Changing a nanobody against V-type ATP synthase subunit F

Our target is V-type ATP synthase subunit F from unclassified Candidatus Altiarchaeales: MAKLYVIGDLLTIRGLELAGVKESYIANRADALQIFEEVLQKTGEEDIIAVGHSVFDEVKEKIKKADRIVVEIPDITGAGEDKTSALIKSAVGRDVGM

Our starting binder is a nanobody of 125 residues: QVQLVESGGGSVQAGGSLRLSCAASGYSLSNAIVGWFRQAPGKEREGVAALLYLEGSTYYADSVKGRFTVSLDNAKNTVYLQMNSLKPEDTALYYCAATFKVNTDLLLPGNYTYWGQGTQVTVSA

This is the structural model for those sequences.
Amino acid sequence: MAKLYVIGDLLTIRGLELAGVKESYIANRADALQIFEEVLQKTGEEDIIAVGHSVFDEVKEKIKKADRIVVEIPDITGAGEDKTSALIKSAVGRDVGM
Amino acid sequence: QVQLVESGGGSVQAGGSLRLSCAASGYSLSNAIVGWFRQAPGKEREGVAALLYLEGSTYYADSVKGRFTVSLDNAKNTVYLQMNSLKPEDTALYYCAATFKVNTDLLLPGNYTYWGQGTQVTVSA
Repeated sequence: MAKLYVIGDLLTIRGLELAGVKESYIANRADALQIFEEVLQKTGEEDIIAVGHSVFDEVKEKIKKADRIVVEIPDITGAGEDKTSALIKSAVGRDVGM
Repeated sequence: QVQLVESGGGSVQAGGSLRLSCAASGYSLSNAIVGWFRQAPGKEREGVAALLYLEGSTYYADSVKGRFTVSLDNAKNTVYLQMNSLKPEDTALYYCAATFKVNTDLLLPGNYTYWGQGTQVTVSA
């Protein structure tokens, strides 16, 4: 069963209303790599890791080596829907519906 | 790696006060969720208080509400537990802990990743 893991700054997490996601992690640029590695240890290949725009560049190189589905959460100031936001909403629906 | 060191424990008479400190290295506590836990002899470790500093959110076990206050000194990267009106049943080994995981019960020890070694608090009748 695929699960959604969210890593981002607090504003990103709260602004996207991901409160129903069991695995939400606060990160800033200084700790993003450590948090991402912690999440990798908890995830399987079928899980989705969504990483906030503000910290995404910090984990880019590690993403290349990870065998995981990783998506970027766009900047919260761009509130319109996009493909990444739709994917996150779909994954949240599956996680809570399971 | 996050390292947490508690201090400020000791013995006090019932009705007294103590302030526990938890100093961190390897990470800024203002970006974490910090919890205080305690374990009395023969009992399970239980949540006492938690702080999500970025939101200004605090959480307390019912048994300590109104008596204990959690706070953070960002400049010192140190979180405090001010314990007032202490009772003999507050006697325990007190731990600080940290996590980056939100949207969970912040008073459950299983949700915390990093732990200090504990400081003893003894409250005599």

The site on the target includes a strand, E23 to I26, and the loop residues K22, N28 and D31. Helices supply L10, I13, R14 and E17, along with Q34, I35, E38 and K42. Numbering runs sequentially along each chain and follows no antibody scheme.

Nothing here is measured: every structure and every effect on binding is a model's prediction. Each round changes binder residues in the reference, the best design up to that point.

Round 1. We begin in CDR3 with V102→D. The valine rests against target I13, S24 and I26, and its backbone hydrogen-bonds to that of S24. The model predicts severely impaired binding, so the starting design stays the reference. The variant cannot be placed reliably. One possible cost is putting a charge beside hydrophobic side chains.

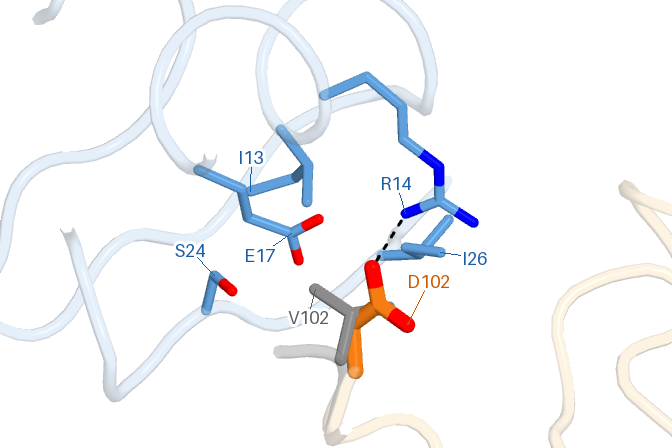
V102→D, with the old side chain gray, the new one orange, and target I13, R14, E17, S24 and I26 blue. Only one of the repeated predictions is pictured each time, with dashes for its possible hydrogen bonds; the text goes by what most predictions agree on, which may be fewer bonds.

Round 2. Next is L54→I + F100→I. In CDR2, L54 touches target L10, while F100 in CDR3 meets target I35 and pairs its backbone with target I26. For this variant, predicted binding deteriorates sharply, and both changes are dropped. No dependable complex emerges. Isoleucine branches close to the backbone and may fit poorly at either position.

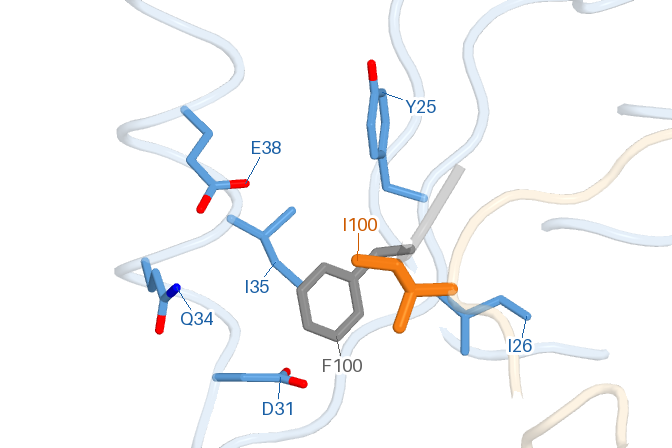
F100→I among target Y25, I26, Q34 and I35.

Round 3. Now take V102→D + T104→D. V102 lies against target I13, S24 and I26, and nearby T104 has no lasting contact. The pair leaves the nanobody a stronger predicted binder, and this becomes the reference. D102 keeps the backbone bond to target S24, touches I13 and forms a salt bridge with R14, though it also meets the like-charged E17. Binder I33 gains contact with target I26, and K101 trades its salt bridge to target E23 for a hydrogen bond to the K22 backbone. Binder E55 loses target L10, and binder N103 loses its bond to target R14. Comparison with round 1 shows that T104→D makes the difference when D102 is present. Yet D104 has no steady partner, so the contacts do not explain the rescue.

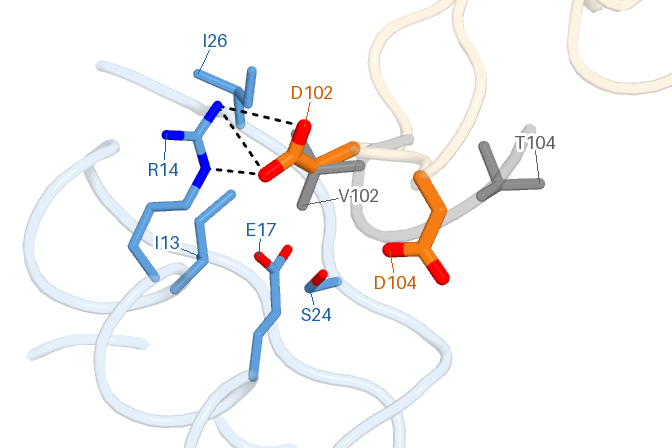
V102→D + T104→D, with target I13, R14, E17 and S24.

Round 4. In CDR1 we have G26→R + Y27→W. G26 grazes target Q34, and Y27 leans on target D31. Once these changes are introduced, the nanobody is predicted to bind much more weakly, and the reference stands. Its placement is uncertain. The added bulk, or the loss of glycine's flexibility, might disturb the loop.

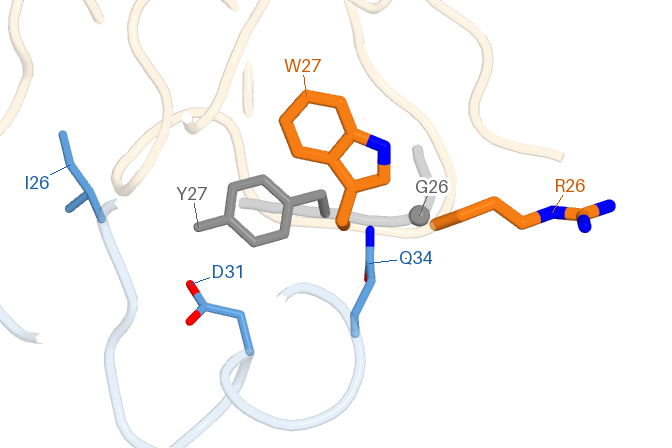
G26→R + Y27→W overlaid on the reference pose, near target I26, D31 and Q34.

Round 5. Y114→Q replaces a CDR3 tyrosine that hydrogen-bonds to target E38. This is a far weaker predicted hit than the reference and is set aside. There is no trustworthy pose to inspect. Glutamine can also donate hydrogen bonds, so the tyrosine's reach or ring may be what matters.

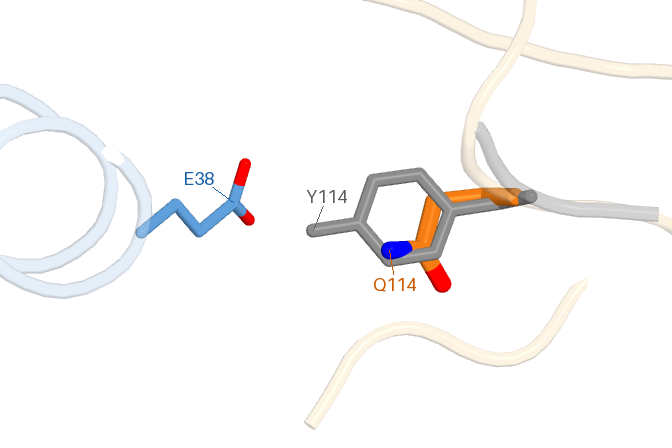
Y114→Q beside target E38.

Round 6. G26→R + Y114→A alters the light contact with target Q34 and the hydrogen bond to target E38. The model reports greatly impaired binding, and neither change is kept. The complex is unresolved. Alanine cannot make the tyrosine's bond, although the arginine could contribute to the loss too.

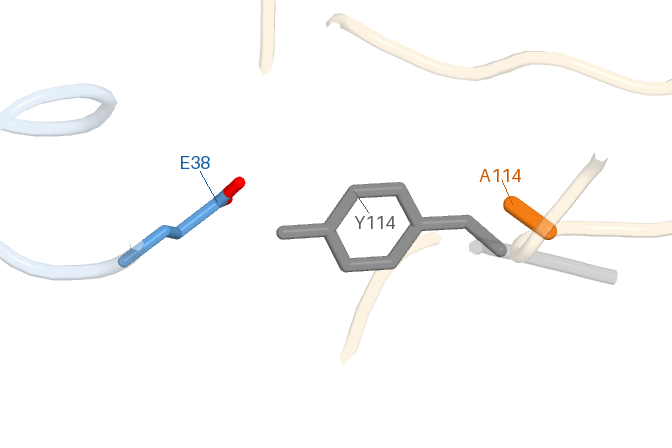
Y114→A beside target E38.

Round 7. S28→N changes a CDR1 residue with no stable target contact. Predicted binding persists about unchanged, and the reference keeps its serine. The new asparagine likewise finds no partner, which may explain the tolerance. Elsewhere, binder N31 gains a hydrogen bond to target N28 and binder Y114 settles against target E38, without evident benefit.

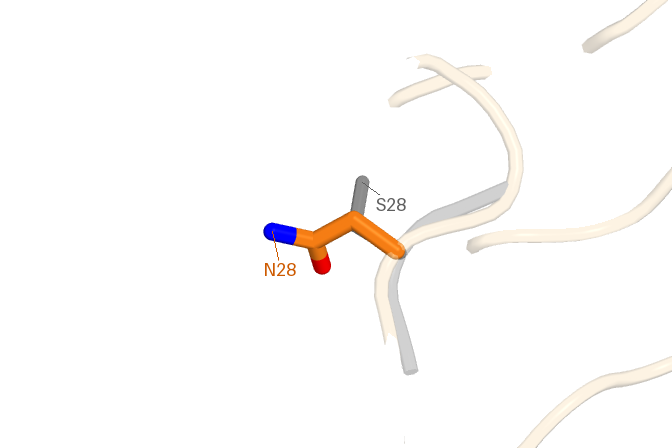
S28→N, with no target residue near enough to draw.

Round 8. K101→E reverses a charge in CDR3. The lysine lies along target E23 and Y25 and hydrogen-bonds to the K22 backbone. The change leaves a much weaker binder in the model and is discarded. No clear pose is found, but repulsion from target E23 is a plausible cause.

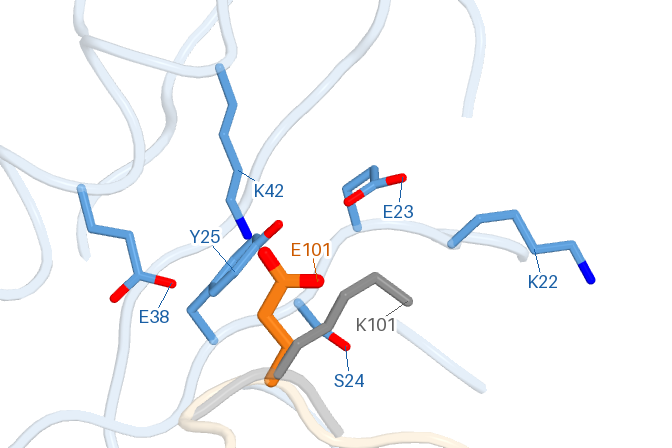
K101→E overlaid on the reference pose, with target K22, E23, Y25 and E38.

Round 9. Consider E55→D + Y114→R. E55 in CDR2 forms a salt bridge with target R14, and Y114 bonds to target E38. With both changes in, the binder is expected to be far weaker, so the reference holds. The model cannot settle on an arrangement. Both new charges complement the old partners, which suggests that length and shape matter at one or both positions.

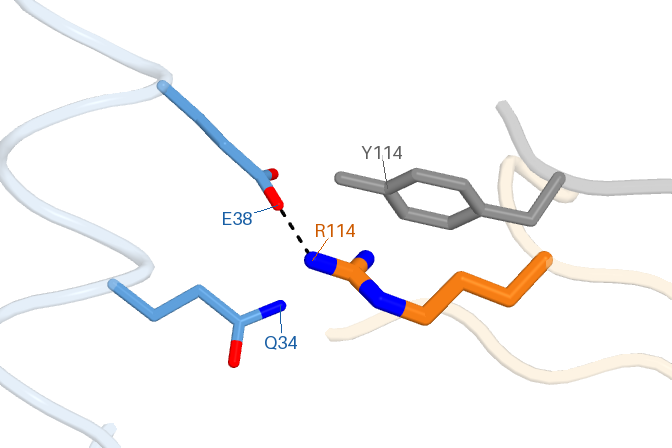
Y114→R near target Q34 and E38.

Round 10. In G26→T + K101→Y, the glycine brushes target Q34 and the lysine contacts target K22, E23 and Y25. The computed result is a much weaker hit than the reference, and we leave it behind. Without a reliable structure, we can only suspect the lost positive charge or a more constrained CDR1.

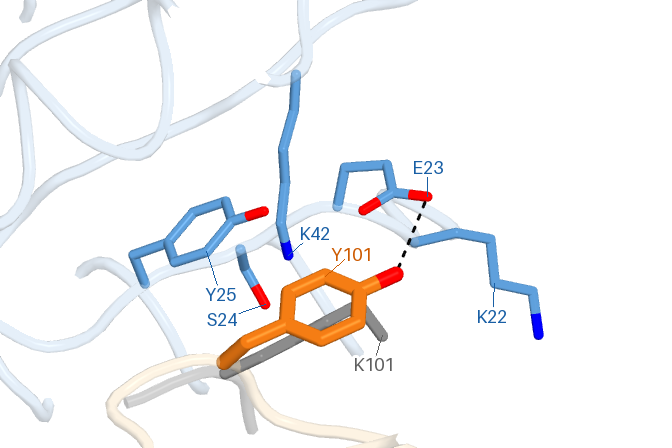
K101→Y beside target K22, E23, S24 and Y25.

Round 11. G26→F + L52→R changes two marginal contacts, G26 with target Q34 and L52 of CDR2 with target R14 and I26. The model's output is heavily impaired binding, and the pair is dropped. The binding geometry is undetermined. Arginine might repel target R14, or phenylalanine might strain CDR1.

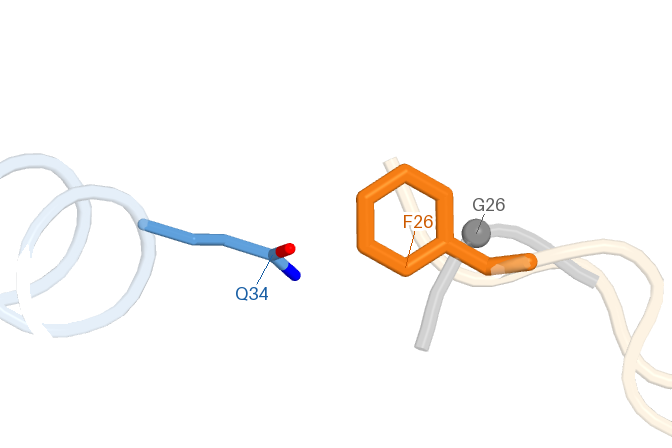
G26→F overlaid on the reference pose, near target Q34.

Round 12. N31→A + Y114→A shortens two side chains that hydrogen-bond to target D31 and E38, respectively. For this variant, modelled binding deteriorates greatly, and the reference is unchanged. No convincing pose appears. Losing the polar groups is a likely cause, but we cannot separate the share of binder N31 from that of Y114.

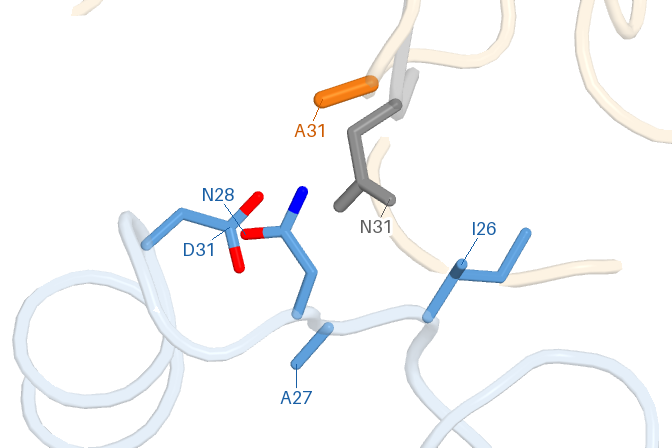
N31→A overlaid on the reference pose, with target I26, A27, N28 and D31.

Round 13. E55→M puts a neutral side chain in place of the glutamate paired with target R14. It leaves a far weaker predicted binder and is not retained. Although the pose is uncertain, methionine cannot form a salt bridge. Together with round 9, this hints that both the charge and the reach of glutamate count.

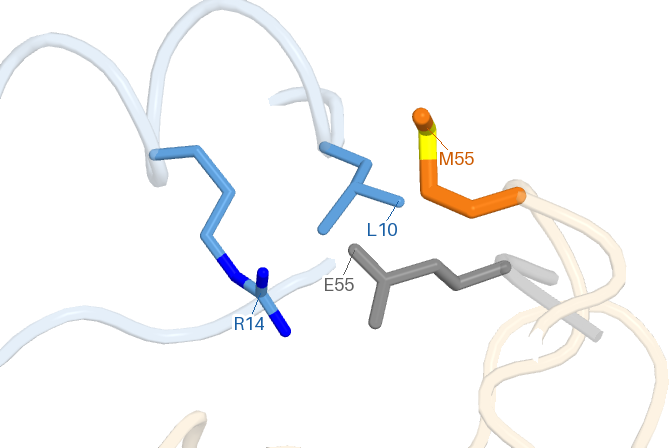
E55→M beside target L10 and R14.

Round 14. We turn to Y27→I + F100→M. Y27 touches target D31, while F100 touches target I35 and shares a backbone bond with I26. Once these are introduced, the nanobody becomes a tighter binder in the prediction, and it is our new reference. I27 has no persistent contact. M100 keeps the phenylalanine's interactions and also nestles against target I26. Binder N31 switches its hydrogen bond from target D31 to target N28, and binder L52 reaches target L10. The flexible methionine may fit more easily, but either change could carry the gain.

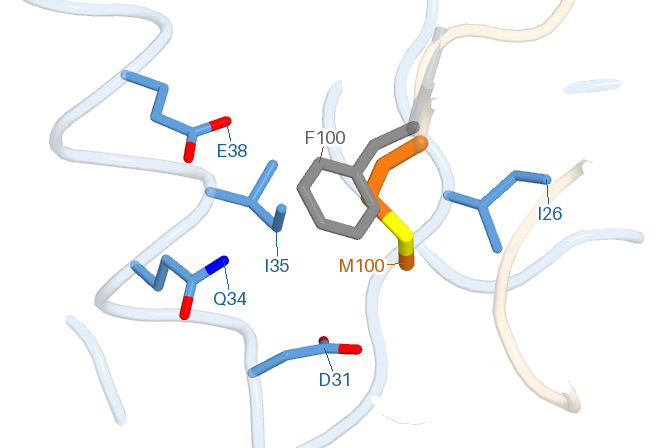
F100→M among target I26, D31, Q34 and I35.

Round 15. K101→Y + D102→Y changes adjacent CDR3 residues. K101 lies against target E23 and Y25. D102 contacts target I13 and E17, bridges to R14 and bonds to the S24 backbone. This is a far weaker hit than the reference by computation, and it goes no further. Its position on the target is unclear. Losing the salt bridge or crowding the strand could be responsible.

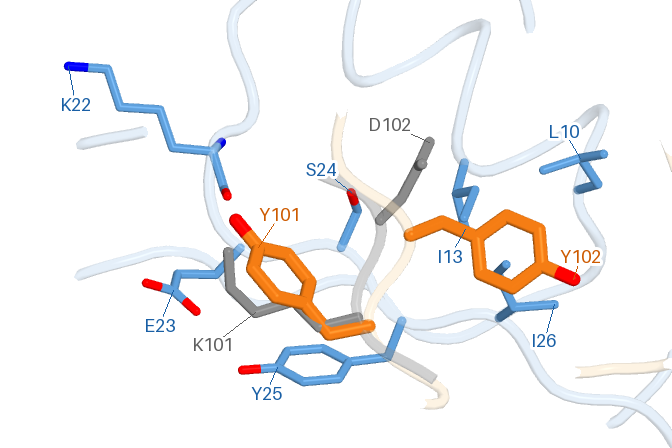
K101→Y + D102→Y overlaid on the reference pose, with target I13, E23, S24 and Y25.

Round 16. K101→F + D102→Y replaces the same lysine on target E23 and Y25 and the same aspartate at target R14. The model predicts strongly impaired binding, so the reference stays. Here we can read the contacts. F101 still touches target E23 and Y25, and Y102 spreads over target L10, I13, R14, S24 and I26, keeping its backbone bond. Binder E55 adds packing against target L10 and R14, while binder N31 loses its bond to target N28. The broader packing apparently fails to make up for the lost charges and polar bonds, though neither change is isolated.

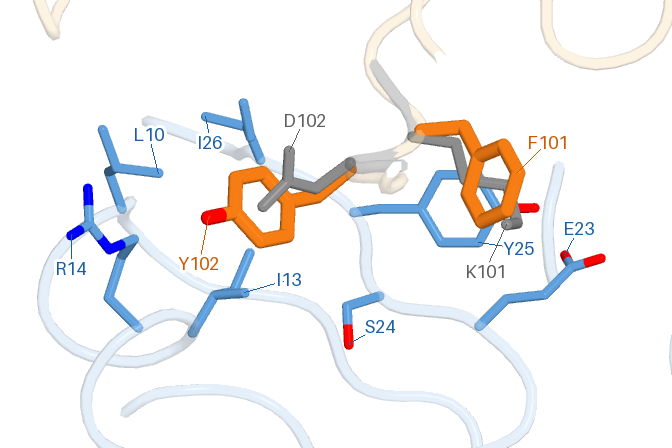
K101→F + D102→Y, with target L10, I13, R14, E23 and Y25.

Round 17. M100→H replaces the methionine that touches target I26 and I35 and bonds to the I26 backbone. Predicted binding improves, and the variant becomes the reference. H100 keeps the backbone bond and the I35 contact but loses the packing against target I26, and binder L52 loses its packing with target L10. These contacts do not account for the gain.

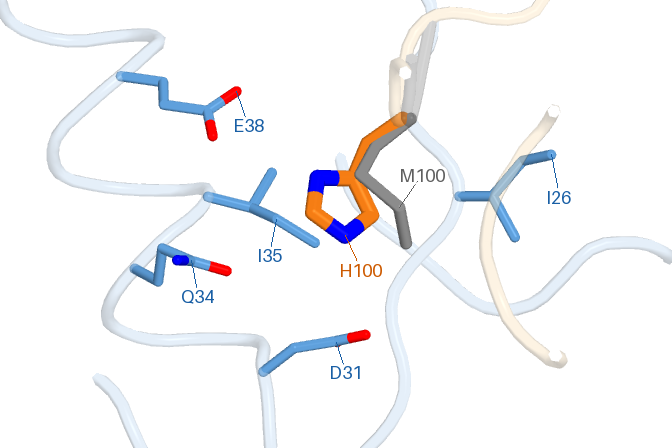
M100→H among target I26, D31, Q34, I35 and E38.

The best design overall carries Y27→I + F100→H + V102→D + T104→D. Its interface is modelled with confidence, and it is predicted to bind far better than the start.

Here is its sequence: QVQLVESGGGSVQAGGSLRLSCAASGISLSNAIVGWFRQAPGKEREGVAALLYLEGSTYYADSVKGRFTVSLDNAKNTVYLQMNSLKPEDTALYYCAATHKDNDDLLLPGNYTYWGQGTQVTVSA

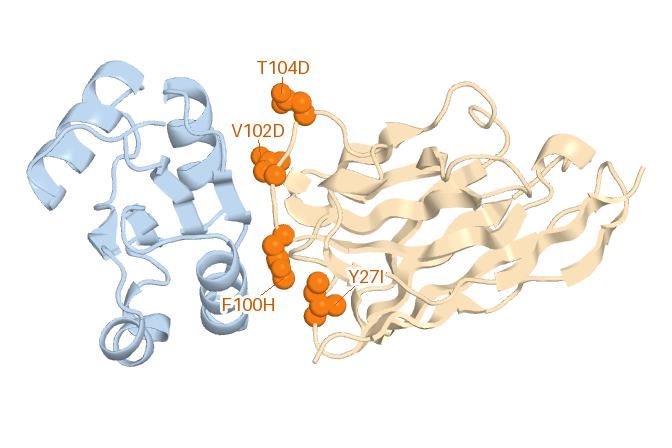
The final complex, with the target pale blue, the binder pale orange and side chains that differ from the start as orange spheres.

So what does this target want? The predictions favor a CDR3 that pairs with the target strand, binder positions 100 and 102 making backbone bonds to I26 and S24. At 100, against target I35, histidine does better than methionine, which itself arrives with I27 in a favorable pair. The predictions also favor acidic binder residues around target R14, namely E55 and D102, with the caution that D102 succeeds only in the company of D104.

They favor keeping binder K101 along target Y25 and binder Y114 at target E38. Binder G26, L52 and L54 are probably worth keeping too, though that evidence comes only from paired changes. What they disfavor is neutralizing E55, making position 101 acidic, replacing Y114, or filling 101 and 102 with aromatic rings.